The binder, a nanobody, covers a patch of Methylococcaceae acylphosphatase where a helix runs beside a β-strand. The strand offers backbone groups for hydrogen bonding, and the helix a mix of polar and nonpolar side chains.

Target sequence: MNTIHIIVSGRVQGVYFRAHTKKQAIKQGITGFVSNKKDGSVEIVACANQQSLDSFVSWCNKGPLLAKVSNVLVNDHSITESFTQFEIR

Starting nanobody: EVQLLESGGGLVQAGDSLRLSCAASGRTFSDYSMGWFRQAPGKEREFVAAISPNGNILYYADSVKGRFTISRDNAKNTVYLQMNSLKPEDTAIYYCAALRGSSIYSMTNRDAYQYWGQGTQVTVSS

This is the structural model for those sequences.
Amino acid sequence: MNTIHIIVSGRVQGVYFRAHTKKQAIKQGITGFVSNKKDGSVEIVACANQQSLDSFVSWCNKGPLLAKVSNVLVNDHSITESFTQFEIR
Amino acid sequence: EVQLLESGGGLVQAGDSLRLSCAASGRTFSDYSMGWFRQAPGKEREFVAAISPNGNILYYADSVKGRFTISRDNAKNTVYLQMNSLKPEDTAIYYCAALRGSSIYSMTNRDAYQYWGQGTQVTVSS
């Protein structure tokens, strides 16, 4: 089980990104959260096994239909917070 | 087979900027994730930055985040490392590397990379 921090940039707010992220996370067994940042990007913290996280980052790079994703910045998340579900924040 | 050649290294002062280039041979460059690694004397080769084949997924080591920027130009088969606010601790041989695919776990793992350049020396004096 690993936790990663993801920043998704581009035309990613106002396109239902957070709602679609939650759907995708539930489908893939990912816990954590998604939120909009003030700079127009979408922030995600995702916890799952390596295979699920690889698939999830690939989805983030595509995004929902109306989104135009320009960058996906991924880092290891050092916080040891445990998540039991995936939330929109 | 992919061949990689780094350039742009040199001697600079702390606080300066430097841009490294890595030229890749072959038409399959766009299938590869590209990484920059560095090795200081007496230390293991460590991860610096990586970029996915289409350029959209980026990864940085904590020690360089906010100062270094990785980019690529698939039309020129070239990957770049823009290094700003250089510190003496950045002194190392910098290596370009290539990895087929874009698994986030493999992109930061030096042992997953299949092809390596010869390296270019960056020296940052105080």

Every structure and outcome here is computed, not measured. Numbering runs sequentially along each chain, without an antibody scheme.

At the start, the binder's CDR2 pairs with the target strand at Val72 and Val74, while CDR3 meets the target helix around Asp54. Each variant is made from the running best, initially this starting design.

Relative to the running best, would Y105P in CDR3 be expected to raise or lower binding?

Prediction: Lower it, most likely by a lot. Binder Tyr105 rests against target Gln50, whereas the proline variant cannot be placed reliably on the target. Proline removes the aromatic ring and constrains the backbone, and either could matter.

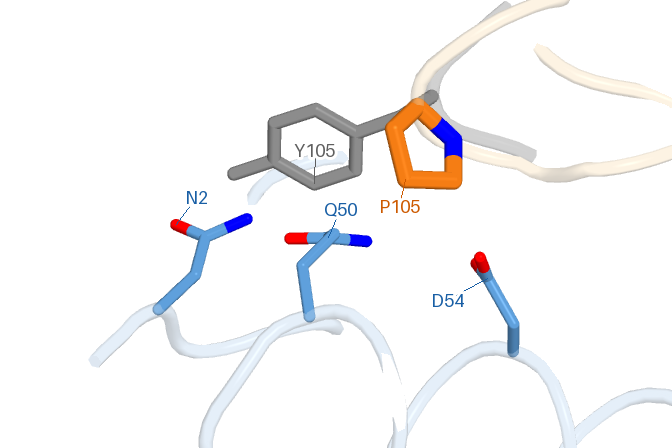
Y105P, with the old side chain gray, the new one orange, and target Asn2, Gln50 and Asp54 blue. The close-ups each come from a single predicted structure, whose polar contacts are dashed; the description keeps to bonds found in a majority of the models.

Is complex formation favoured or disfavoured by N56Q with L58M in CDR2?

Prediction: Strongly disfavoured. The backbone of binder Asn56 hydrogen-bonds to target Val72, and that of binder Leu58 to target Val72 and Val74. With both replaced, no convincing complex emerges, and neither replacement can be blamed alone.

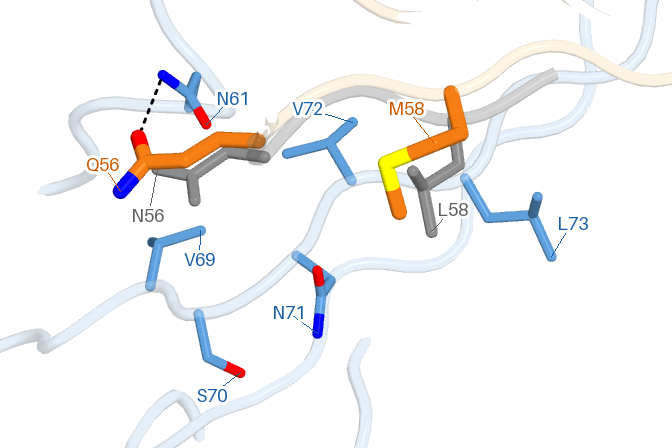
N56Q and L58M beside target Asn61 and Val69 through Leu73.

True or false: with L58S alone, the binder no longer binds as well as the running best?

Prediction: True, it binds far less well. The strand pairing gives way to an uncertain placement. Serine has the same backbone groups, so leucine's nonpolar bulk may help hold them in position.

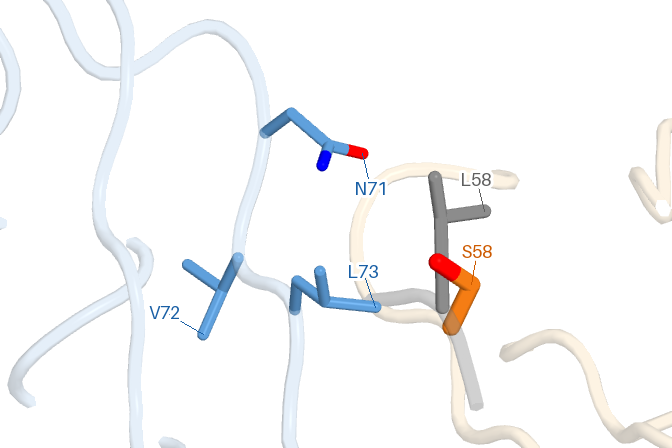
L58S beside target Asn71, Val72 and Leu73.

Claim: the L58I variant and the running best bind about equally. True or false?

Prediction: False; the variant binds much worse. Even leucine's isomer leaves the pairing with target Val72 and Val74 in doubt. Isoleucine branches closer to the backbone, which suggests that shape matters here as well as hydrophobicity.

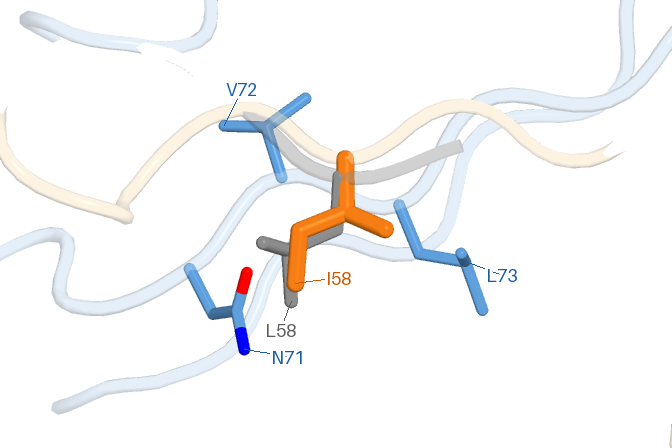
L58I beside target Asn71, Val72 and Leu73.

Does Y59D in CDR2 render the binder less effective at binding?

Prediction: Yes, far less effective. Binder Tyr59 lies against target Val74 and Asn75 and hydrogen-bonds to Asp76; the variant has no dependable binding position. Losing the ring and bringing a negative charge near target Asp76 are both plausible causes.

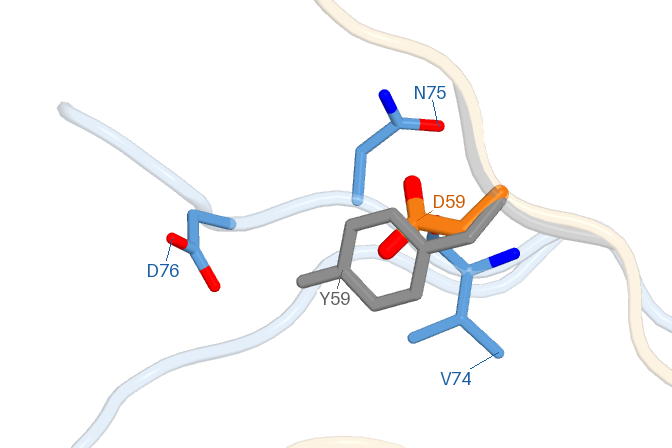
Y59D, overlaid on the earlier design's pose, with target Val74, Asn75 and Asp76.

Would Y105H be expected to raise or lower binding?

Prediction: Lower it, most likely. Histidine keeps tyrosine's contact with target Gln50 and adds a hydrogen bond to target Asp54. The contacts do not explain the loss, though a smaller, more polar ring may suit this site less well.

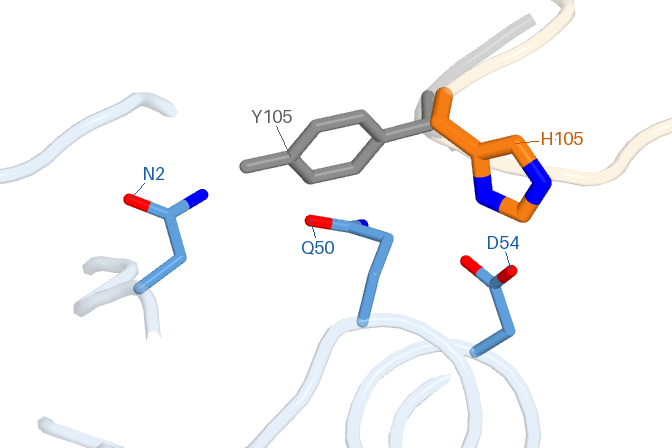
Y105H near target Asn2, Gln50 and Asp54.

Is complex formation favoured or disfavoured by I57N in CDR2?

Prediction: Heavily disfavoured. Binder Ile57 sits against Val57 and Asn61 of the target helix. With polar asparagine the docking becomes uncertain, perhaps because a nonpolar contact is lost.

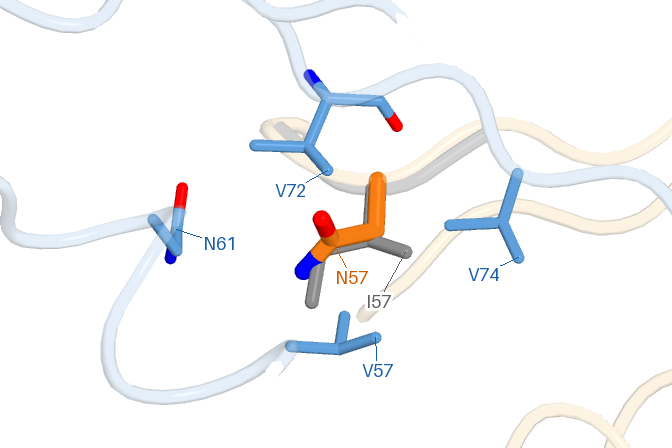
I57N, overlaid on the earlier design's pose, with target Val57, Asn61, Val72 and Val74.

True or false: with I57L, the binder no longer binds as well as the running best?

Prediction: True, it binds much less well. Leucine is nonpolar too, yet gives no trustworthy fit against target Val57 and Asn61. The site seems to depend on isoleucine's particular branching.

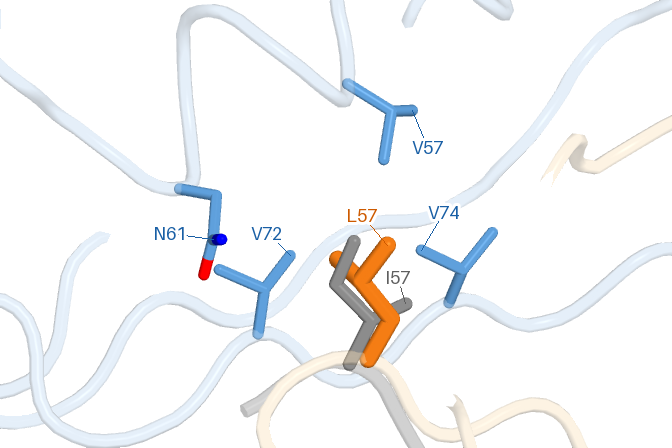
I57L near target Val57, Asn61, Val72 and Val74.

Claim: the N54L variant and the running best bind about equally. True or false?

Prediction: False; the variant binds worse. Binder Asn54, in CDR2, only grazes target Asn61, yet leucine leaves the complex poorly defined. So light a contact explains little; an effect on loop shape is possible.

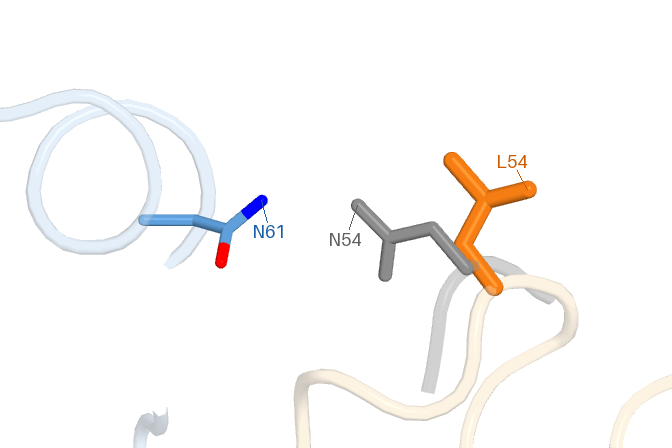
N54L near target Asn61.

Does Y105F render the binder less effective at binding?

Prediction: No, more effective. Where tyrosine rests on target Gln50 alone, phenylalanine also reaches target Asn2, Ile4, Leu53 and Asp54. Shedding the hydroxyl probably lets the ring settle into this partly nonpolar site between helix and sheet. Y105F is carried forward.

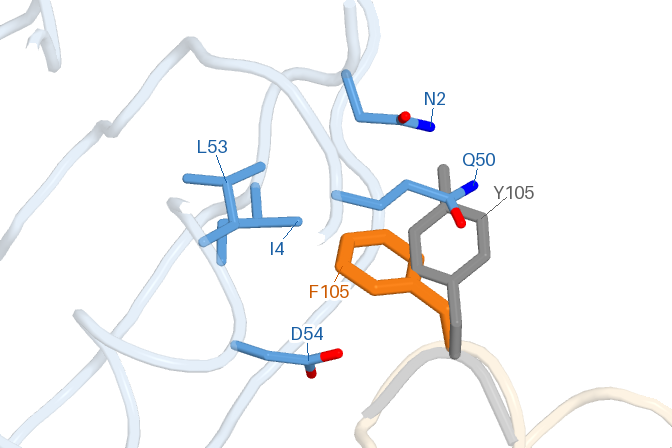
Y105F among target Asn2, Ile4, Gln50, Leu53 and Asp54.

Relative to the new running best, would S103R in CDR3 raise or lower binding?

Prediction: Neither; binding likely stays about the same. Serine's hydrogen bond to target Asp54 gives way to arginine packing, with no salt bridge despite the opposite charges. Binder Leu58 gains contact with target Leu73, binder Tyr59 trades a hydrogen bond for packing at target Asp76, and binder Phe105 loses its packing against target Asp54. These shifts may cancel, and S103R is not kept.

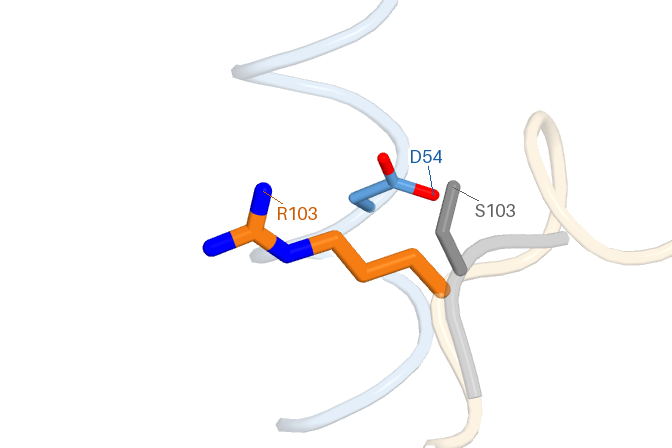
S103R beside target Asp54.

Is complex formation favoured or disfavoured by G101S with S103L in CDR3?

Prediction: Favoured. Binder position 101 makes no lasting target contact before or after. Binder Leu103 leans on target Asp54 in place of serine's hydrogen bond, and the backbone of binder Phe105 gains a hydrogen bond to that aspartate. The loop may be better seated, though the credit cannot be divided. Both replacements join the running best.

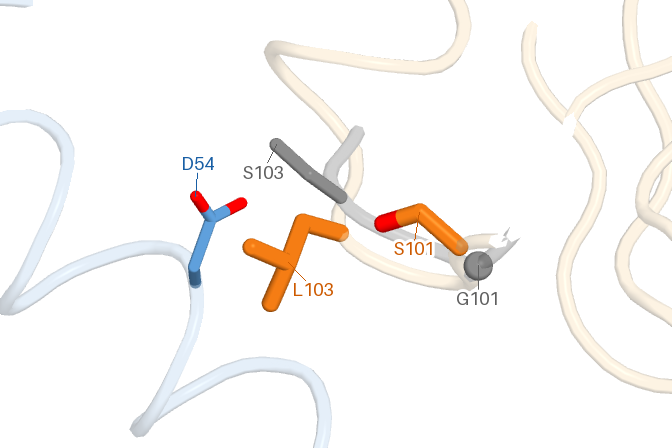
S103L and G101S with target Asp54.

True or false: with F105L, the binder no longer binds as well as the running best?

Prediction: True, it binds far less well. Leucine still touches target Gln50 and Leu53 and keeps the backbone bond to Asp54, but no longer reaches target Asn2. Added packing against target Asp54, and between binder Tyr59 and target Asp76, does not compensate. A broad, flat ring probably fills the site better.

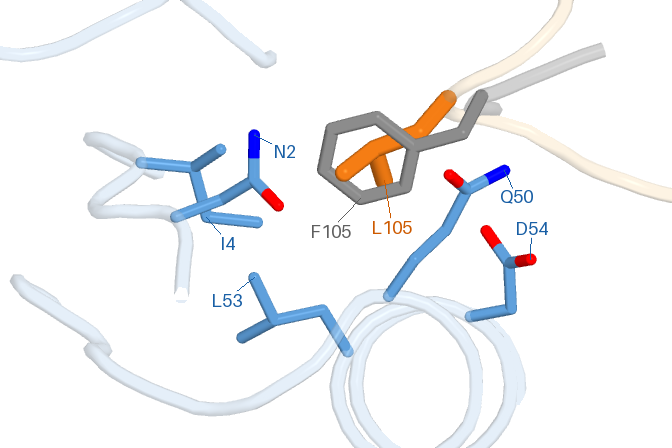
F105L among target Asn2, Ile4, Gln50, Leu53 and Asp54.

Claim: a variant with L103G and T108K in CDR3 binds about as well as the running best. True or false?

Prediction: True, about equally. Glycine gives up most of leucine's contact with target Asp54. Binder Thr108 has no steady partner on the target, whereas lysine forms a salt bridge with target Asp76. A loss may be offsetting a gain, and the pair is not kept.

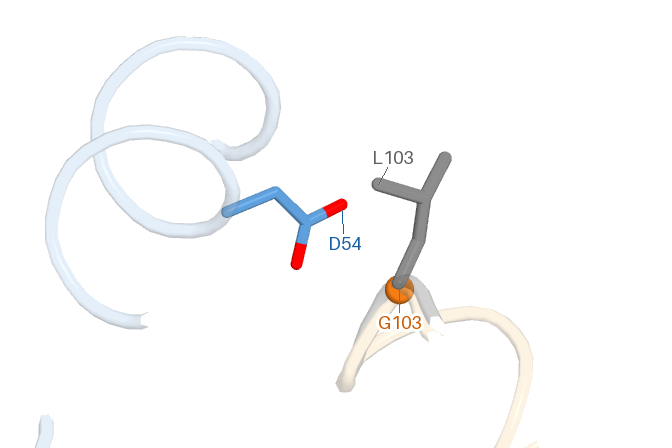
L103G beside target Asp54.

Does Y59L render the binder less effective at binding?

Prediction: Yes, less effective. Leucine keeps the contact with target Val74 but loses Asn75 and the hydrogen bond to Asp76, while binder Ile57 comes away from target Val57. As aspartate also fares poorly here, tyrosine's combination of ring and hydroxyl appears useful.

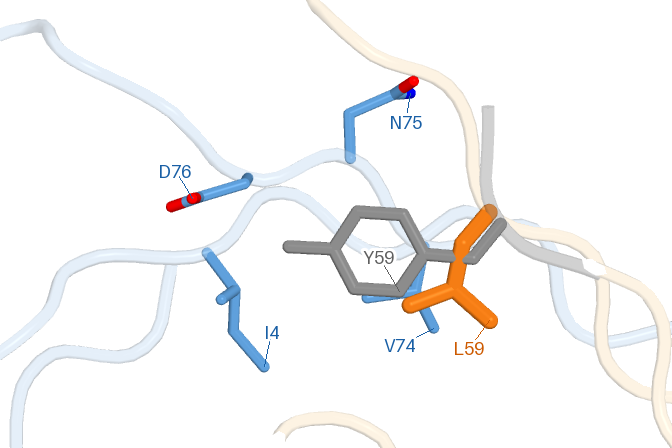
Y59L near target Ile4, Val74, Asn75 and Asp76.

Would I57R with L103N be expected to raise or lower binding?

Prediction: Lower it, most likely sharply. Binder Ile57 and Leu103 both lie against the target helix, and with polar replacements no reliable arrangement is found. Earlier variants cast suspicion on binder position 57, but this pair does not isolate it.

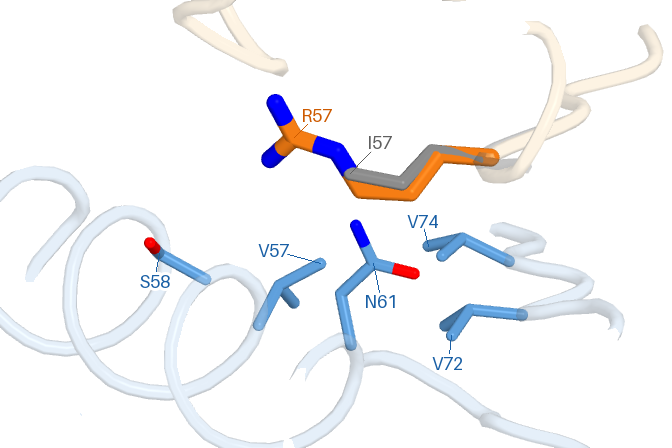
I57R, overlaid on the earlier design's pose, with target Val57, Ser58, Asn61, Val72 and Val74.

Is complex formation favoured or disfavoured by T108K alone?

Prediction: Favoured. Lysine again makes the salt bridge to target Asp76 that neutral threonine cannot. Binder Tyr59 adds packing against that aspartate, and binder Tyr60, in the framework, gains a backbone hydrogen bond with target Val74. T108K is kept, and the comparison suggests that L103G masks its benefit in the earlier pair.

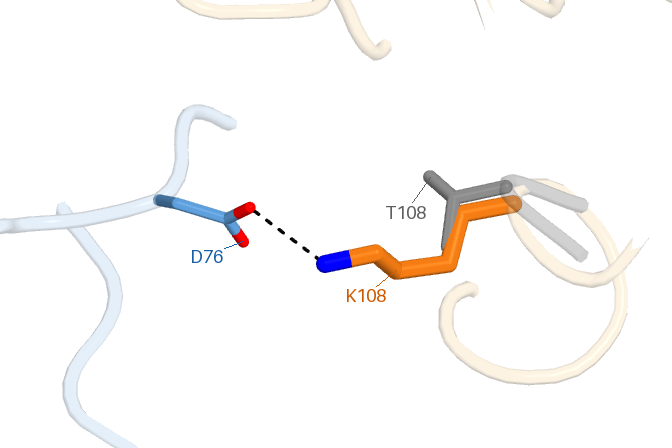
T108K beside target Asp76.

The overall best design carries G101S, S103L, Y105F and T108K. It is predicted to bind far better than the start, with a confidently modelled interface.

Final sequence: EVQLLESGGGLVQAGDSLRLSCAASGRTFSDYSMGWFRQAPGKEREFVAAISPNGNILYYADSVKGRFTISRDNAKNTVYLQMNSLKPEDTAIYYCAALRSSLIFSMKNRDAYQYWGQGTQVTVSS

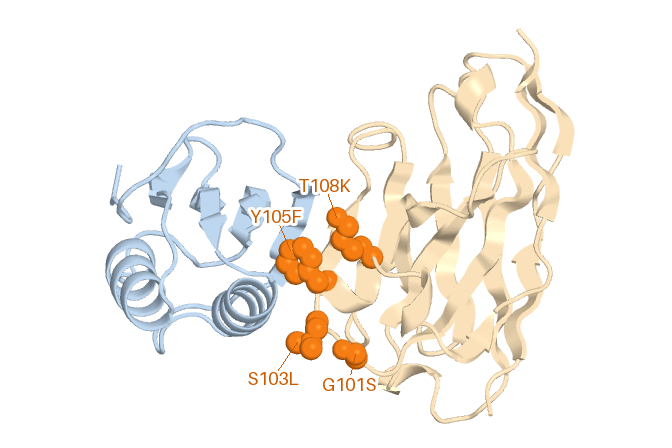
The final complex, with the target pale blue, the binder pale orange, and side chains that differ from the start as orange spheres.

Along the target strand, the predictions favour backbone pairing from binder Asn56, Leu58 and Tyr60 to target Val72 and Val74, with binder Tyr59 and a positive Lys108 engaging target Asp76. Along the helix, they favour binder Ile57 against target Val57 and Asn61, and a nonpolar aromatic ring at binder position 105 against target Asn2, Gln50 and Leu53. Target Asp54 is best met by packing from binder Leu103, tested only alongside Ser101, and by backbone hydrogen bonds from binder Ile104 and Phe105.

On the binder, the predictions argue against replacing Ile57 or Leu58, even with their isomers, against leucine at 54, and against giving up tyrosine at 59 or phenylalanine at 105. They favour leaving CDR2 as it starts and refining the fit through CDR3.